# Reshaping a minibinder for a Nocardiopsis HEPN domain protein

The target is a SAV-6107-like HEPN domain-containing protein from Nocardiopsis, possibly shown as a single domain: MLRVNAPTPFESGTRHRLPQRTASKYHSRQSLRSGSGPSADDLVAEIQWVLDNPGRPAHATRTLARADLLFSELDRLVVSGGFLPSTWRASSHPIEARVRHGIAHEYATQCYDAVSEELRETGGVVVAWRALRAAARAWERLDRALTERAPLPEPWNRE

The starting binder has 64 residues: MEEEESSEEKKEEKKELLKKFKKEFKKEVRKALASGGKGGIEKIKELLEIFNEMLEWLKEDLKN

Structure prediction before any mutation:
């Protein structure tokens, strides 16, 4: 247990669909897409922690690169069809709510784009520190939207 | 005297960090001015906020 904010998902003893899937099986044959790496829940927790605790501004470029790596791993896991983080409950909307669904989808996509763009910023420590602040704000918006059941952003949309 | 030597090392470290922050800040301000327009002004405002944050961090580091 590294730190603080919340226990790991596994401490509750409650079974989530992620821990009980083929990830526990020896995967030499099927080559699990995310079986040997951190789960989506692990990645969300680590991204949140890094963005909440960016550390020293003198190390901002290293910290930004770490956050970018973590987000890229999450992105790859979700794009490849892996399980979503347990807190993100994508919703189906009734037909009469299609306009609100489209607006929420666009918003989630804009948040995703903002996180991705800021985390990939290049430059010195001032640029990196600014990017970390902006990414933290965009990540908070994205995480909140998906936690509150907004449609997935476009890159993660299975439709 | 021993305190003074330790304090002198902290002053040199702080001076080097401040120099690094100022150099990078000036570079980014010049880029924002070169791009011009309303976007440049908003960028400079943001850069000032960021620079102030970095200075506050340095000030807190001094307390230790």
């Amino acid at each position: 247990m590294l730190r603080v904010n919340a226990p790991t998902p596994f401490e509750s003893g409650t079974r989530h669909r992620l821990p009980q899937r083929t990830a526990s099986k020896y995967h030499s044959r099927q080559s699990l897409r995310s079986g040997s790496g951190p789960s989506a829940d692990d990645l969300v927790a680590e991204i949140q922690w890094v963005l909440d605790n960016p550390g020293r501004p003198a190390h901002a470029t290293r910290t930004l690169a770490r956050a970018d790596l973590l987000f890229s791993e999450l992105d790859r896991l979700v794009v490849s069809g892996g399980f979503l983080p347990s807190t993100w409950r994508a919703s189906s909307h009734p037909i009469e709510a299609r306009v609100r669904h489209g607006i929420a989808h666009e918003y989630a996509t804009q948040c995703y784009d903002a996180v991705s763009e800021e985390l990939r910023e290049t430059g010195g420590v001032v640029v990196a520190w600014r990017a970390l602040r902006a990414a933290a704000r965009a990540w908070e918006r994205l995480d909140r939207a998906l936690t509150e059941r907004a449609p997935l952003p476009e890159p993660w949309n299975r439709e | 005297m021993e305190e003074e030597e330790s304090s002198e090392e902290k002053k040199e470290e702080k001076k080097e960090l401040l120099k690094k922050f100022k150099k990078e800040f000036k570079k980014e301000v010049r880029k924002a001015l070169a791009s011009g327009g309303k976007g440049g002004i908003e960028k400079i405002k943001e850069l000032l906020e960021i620079f102030n944050e970095m200075l506050e961090w340095l000030k807190e580091d001094l307390k230790n």

The target site joins two loop segments, R56 to A58 and G123 to G124, with a helical stretch bearing V125, V126, V127, W129, R130, R133, A134 and R137. The binder's first helix lies mainly against the valines, while its second runs past W129 and the arginines to P57.

All structures here are computed models, and every binding outcome is a prediction drawn from them. Each step changes the baseline, the best design so far, which is initially the starting binder.

## Step 1: E49W and M54F

Together, E49W and M54F are predicted to be damaging. Binder M54, on the second helix, nestles among target P57, V125, V126 and W129, where a rigid ring may fit poorly. E49 only grazes target R133, but tryptophan removes a complementary charge. The variant cannot be placed reliably on the target, so its contacts are unknown.

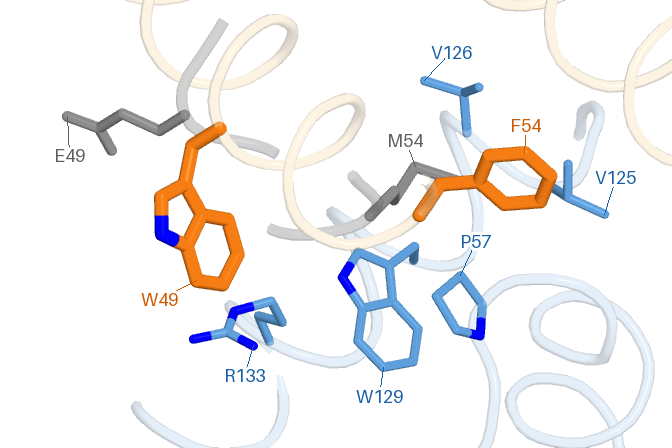
M54F and E49W near target P57, V126, W129 and R133, with old side chains gray, new ones orange and target residues blue. Dashes in these pictures mark polar contacts in a single prediction; the discussion ignores those that don't recur across predictions.

## Step 2: K20E, E24Q and I50K

Combining K20E, E24Q and I50K is expected to hurt greatly. On the binder's first helix, K20 touches target V125 and E24 lies along G124 to V126; both change charge. Lysine at position 50 would bring a positive group toward target R130 and R133, a plausible source of repulsion, though no dependable pose emerges.

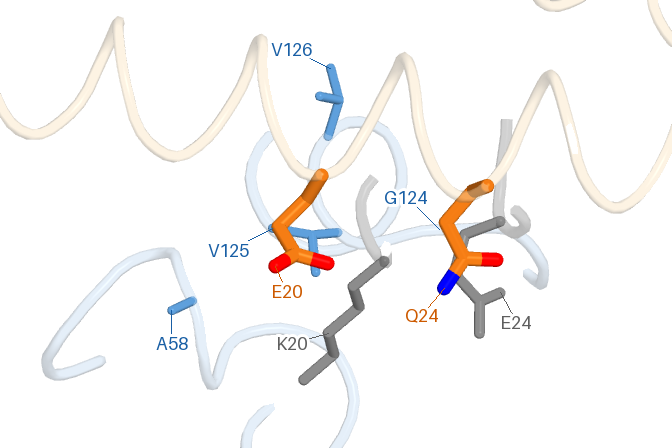
E24Q and K20E beside target A58, G124, V125 and V126.

## Step 3: F21L, E28T and D61Q

F21L, E28T and D61Q are predicted to be severely damaging as a set. The ring of binder F21 covers target P57, A58 and V125, and E28 reaches V127. Shorter replacements may leave those surfaces exposed, while D61 hardly meets target R56. The variant's placement is uncertain.

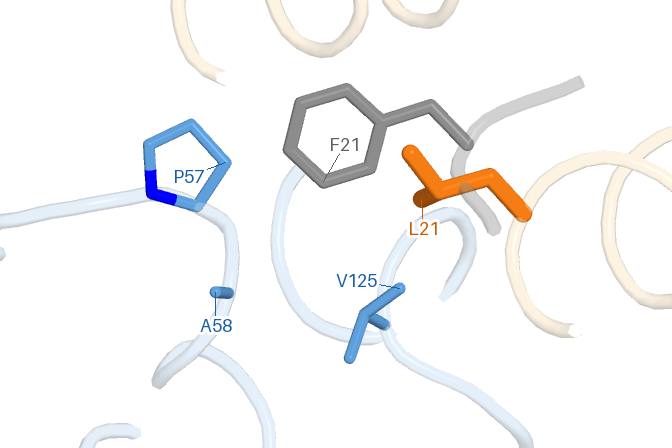
F21L with target P57, A58 and V125.

## Step 4: E24D, F25W and E53N

With E24D, F25W and E53N, a large loss in binding is expected. Aspartate shortens binder E24's reach, and tryptophan enlarges a residue that just brushes target V126. Binder E53 hydrogen-bonds to target W129 and forms a salt bridge with R133, which neutral asparagine cannot keep. No credible complex is available to separate these effects.

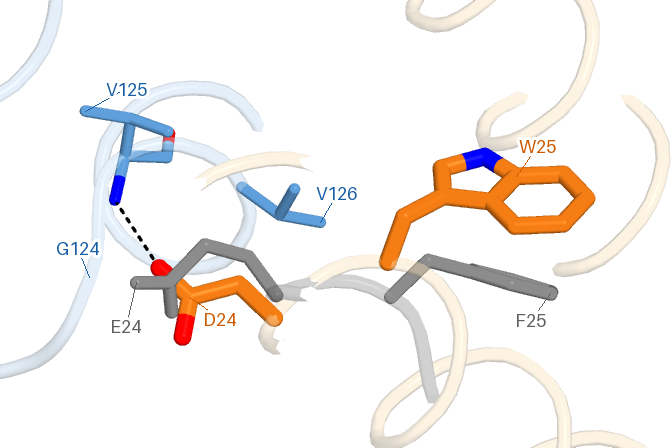
E24D and F25W against target G124, V125 and V126.

## Step 5: K43Q and M54V

The pair K43Q and M54V is expected to hurt. Glutamine removes a positive binder charge near target R130, which should ease repulsion. Valine, however, may be too short to fill the hydrophobic hollow that M54 occupies. With the pose unresolved, this remains an inference.

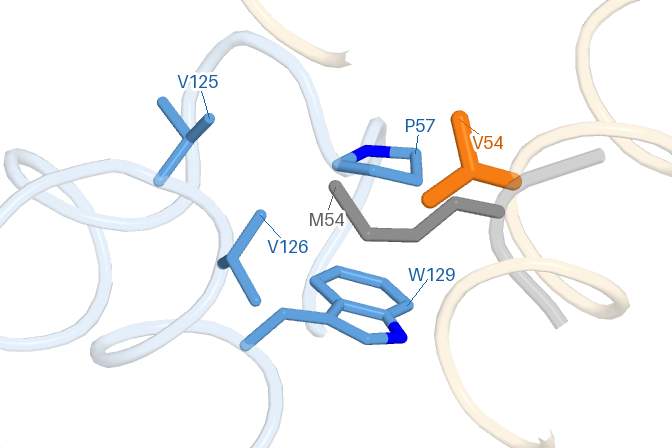
M54V among target P57, V125, V126 and W129.

## Step 6: E24A and D61N

E24A with D61N is predicted to be very damaging. Alanine strips away most of the side chain lying along target G124 to V126. Because binder D61 is only at the fringe of the interface, E24A is the likelier cause, although the model gives no trustworthy arrangement.

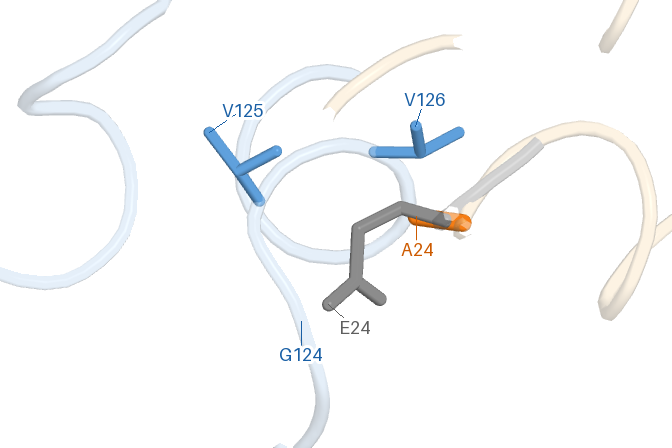
E24A next to target G124, V125 and V126.

## Step 7: F21Y and I50A

F21Y with I50A is predicted to be highly advantageous, and this design becomes the baseline. Binder Y21 keeps the V125 contact and gives up packing against P57 and A58, but hydrogen-bonds to the target backbone at A58, probably through its new hydroxyl. A50 still touches target W129 and R130, though no longer R133.

Binder K43 and L47 now also rest against R130, suggesting that alanine lets the second helix settle closer. One drawback is that binder E46 approaches the like charge of target E118. The gain belongs to the pair, since neither change is tested alone.

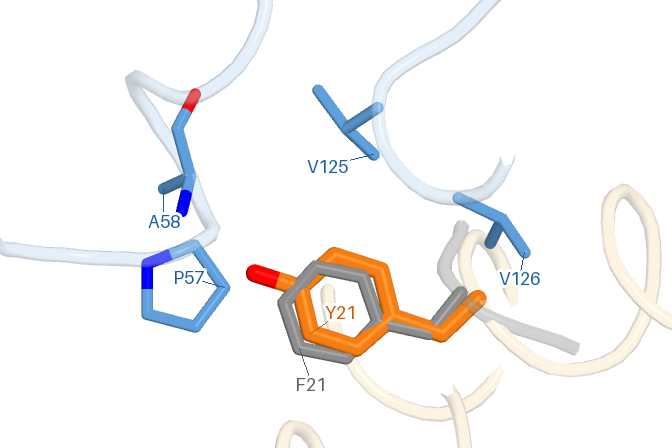
F21Y near target P57, A58, V125 and V126, with the old binder overlaid on the new pose.

## Step 8: E24F, A50W and W57E

Introducing E24F, A50W and W57E is expected to hurt badly. In this baseline, binder E24 hydrogen-bonds to the backbone of target V125 and V126, which a phenyl ring cannot do. Tryptophan probably crowds position 50, and glutamate replaces the ring lying over target G55 to P57. The variant finds no convincing pose.

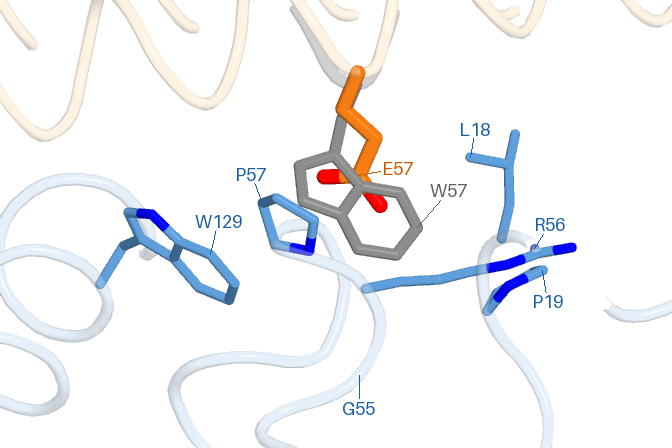
W57E near target G55, R56 and P57, with the variant superimposed on the earlier design's pose.

## Step 9: E24K, A50F and D61E

The changes E24K, A50F and D61E are predicted to be strongly damaging. Lysine cannot accept hydrogen bonds as binder E24 does, and phenylalanine adds bulk against target W129 and R130. Binder D61 has no lasting contact here, making the other two the main suspects, but the docking is too uncertain to tell.

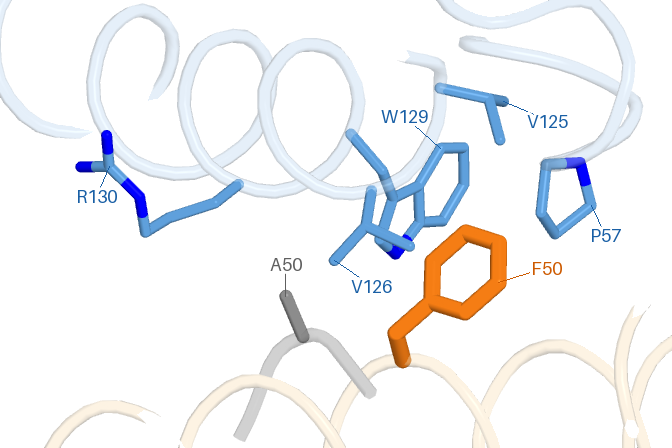
A50F beside target V126, W129 and R130.

## Step 10: Y21L, E24V and M54Y

Y21L, E24V and M54Y together are expected to hurt considerably. Leucine and valine lack the polar groups with which binder Y21 and E24 engage the target backbone. Tyrosine may also overfill the hollow around M54. No reliable pose shows which matters most.

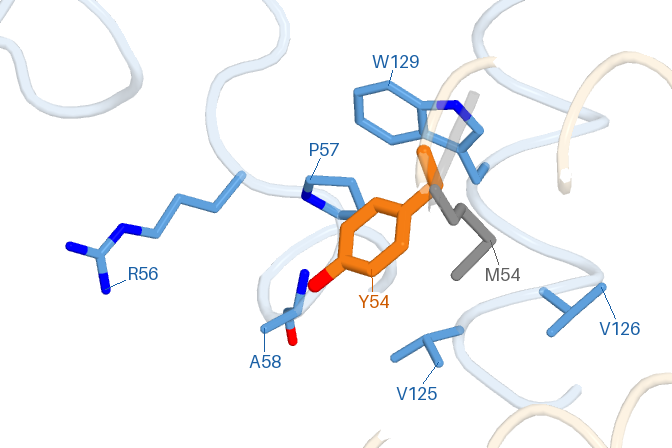
M54Y near target P57, V125, V126 and W129, with the variant laid over the earlier design's pose.

## Step 11: Y21F, E28D and M54Y

For Y21F, E28D and M54Y, the predicted damage is large. Phenylalanine lacks the hydroxyl available to bond with target A58, aspartate may fall short of V127, and position 54 again receives a ring. Since three residues change and the complex is ill defined, this reversal at position 21 does not isolate the hydroxyl's value.

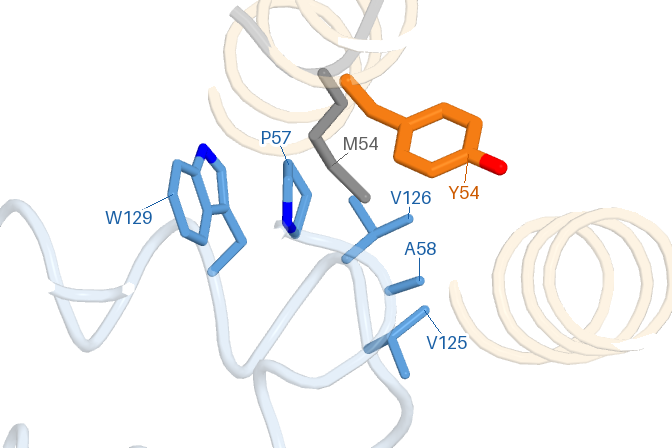
M54Y surrounded by target P57, A58, V125, V126 and W129.

## Step 12: E53Y and E60I

E53Y with E60I is predicted to be severely damaging. Binder Y53 lies against target P57 and W129, but the hydrogen bond to W129 and the salt bridge with R133 disappear. Position 60 makes no consistent contact in either form. The new packing apparently cannot repay the polar losses, even with binder E46 no longer near target E118.

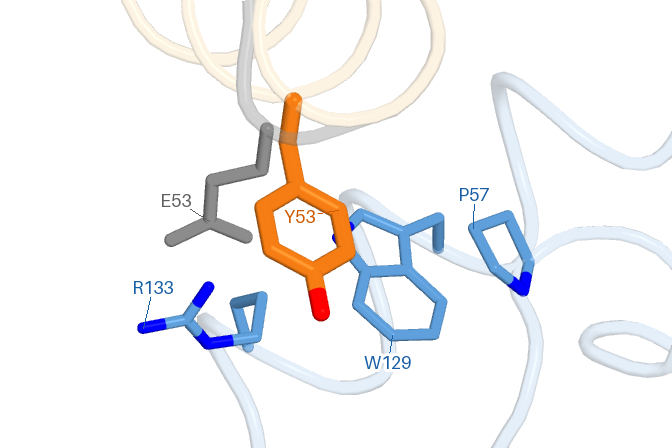
E53Y with target P57, W129 and R133.

## Step 13: E53D, M54I and L62V

E53D, M54I and L62V are expected to help, and all three enter the baseline. Binder D53 preserves the W129 hydrogen bond and R133 salt bridge while adding packing against W129, so the shorter acid seems to fit snugly. I54 retains target P57, V126 and W129 but loses V125 in this model, and binder W57 loses G55. Position 62 stays clear of the target.

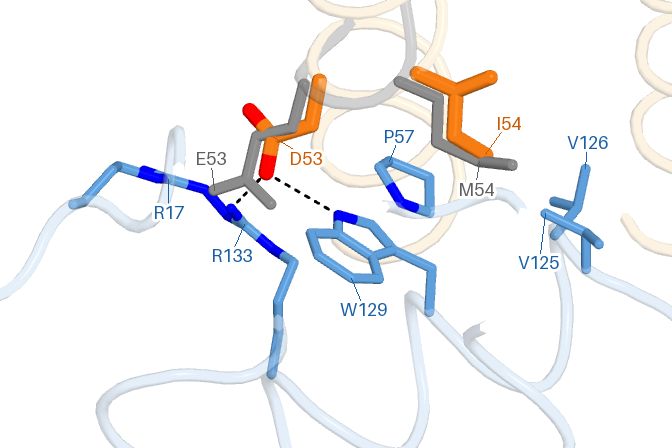
M54I and E53D facing target P57, V126, W129 and R133.

## Step 14: E42D, W57S and K59I

The combination of E42D, W57S and K59I is predicted to be advantageous and becomes the baseline. Binder W57 touches target R56, P57 and A58, whereas serine touches only P57. Positions 42 and 59 make no stable contact before or after. The contacts do not explain the gain, but they suggest the large ring is dispensable.

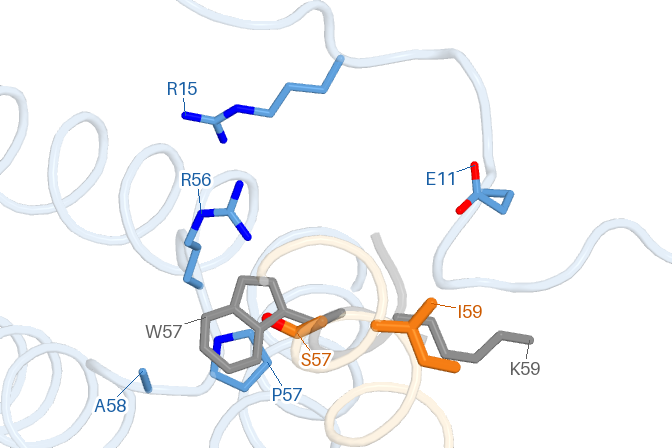
W57S and K59I, shown with target R56, P57 and A58.

## Step 15: E24I, A50V and D53M

E24I, A50V and D53M are expected to hurt greatly. Binder E24 now hydrogen-bonds along the target backbone from G124 to V127, which isoleucine's side chain cannot do. Methionine forfeits D53's salt bridge with target R133, and even valine may crowd position 50. The variant has no well-defined placement.

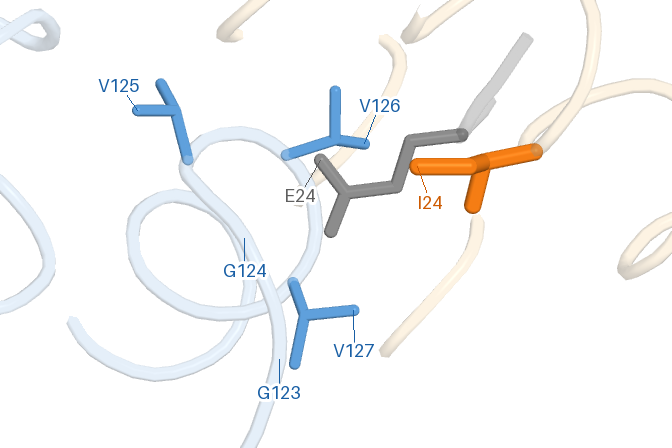
E24I along target G123 to V127, with the variant overlaid on the earlier design's pose.

## Step 16: E49S, A50R and S57D

Making E49S, A50R and S57D is predicted to be highly damaging. Serine gives up the salt bridge that binder E49 now forms with target R133. Arginine adds bulk and positive charge beside target R130, while aspartate puts a charge against nonpolar P57. Any could contribute, and the pose remains unsettled.

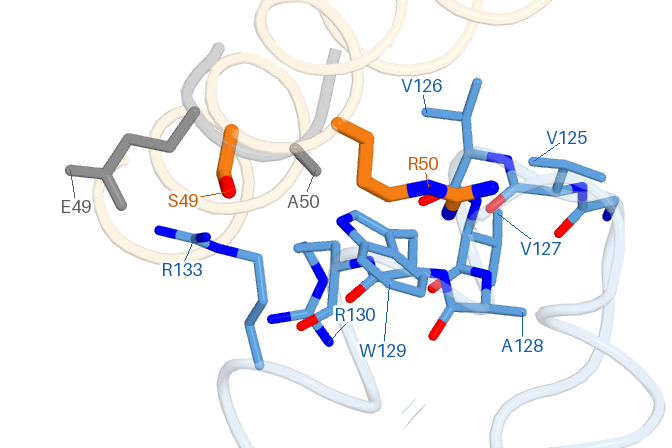
A50R and E49S near target W129, R130 and R133, with the variant superimposed on the earlier design's pose.

## Step 17: E24R, F25Y and K43S

A large loss is also predicted for E24R, F25Y and K43S. Arginine replaces a hydrogen-bond acceptor with a donor, probably a poor match for the target backbone at G124 to V127. Tyrosine adds polarity near target V126, and serine removes K43's repulsion with R130 along with its packing. No dependable complex results.

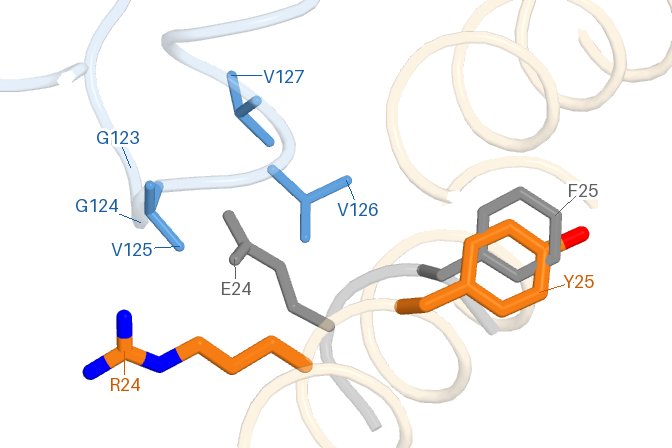
E24R and F25Y beside target G123 to V127.

## The final design

The best design is the step 14 baseline: MEEEESSEEKKEEKKELLKKYKKEFKKEVRKALASGGKGGIDKIKELLEAFNDILESLIEDVKN

It carries F21Y, E42D, I50A, E53D, M54I, W57S, K59I and L62V, and is predicted to bind far better than the starting binder, with a confidently modelled interface. In its model, binder I54 again touches target V125, and D61 forms a salt bridge with R56. Y21 rests on V125 without the earlier hydrogen bond to A58.

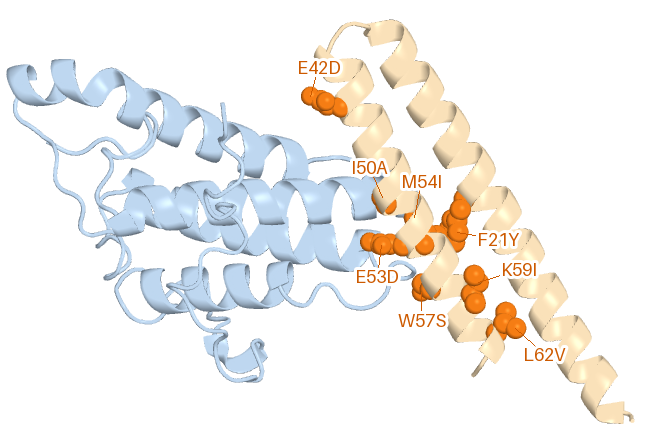
The whole final complex, with the target pale blue, the binder pale orange and side chains that differ from the start as orange spheres.

## What this target wants from a binder

On the binder's first helix, the predictions favor glutamate at position 24, hydrogen-bonded to the target backbone from G124 to V127. Every variant replacing it fares much worse, although each also carries other changes. Around it, Y21, F25 and E28 cover the target's valines.

On the second helix, they favor alanine at 50, close against target W129 and R130, and a medium-sized aliphatic residue such as isoleucine at 54. Position 53 suits an acid that engages both W129 and R133. Binder E46, E49 and D61 pair with target arginines, L47 leans on R130, and serine suffices at 57.

The predictions argue against bulk or positive charge at 50, rings or the shorter valine at 54, and neutral residues at 53. Because the changes come in groups, these preferences are inferences from recurring patterns.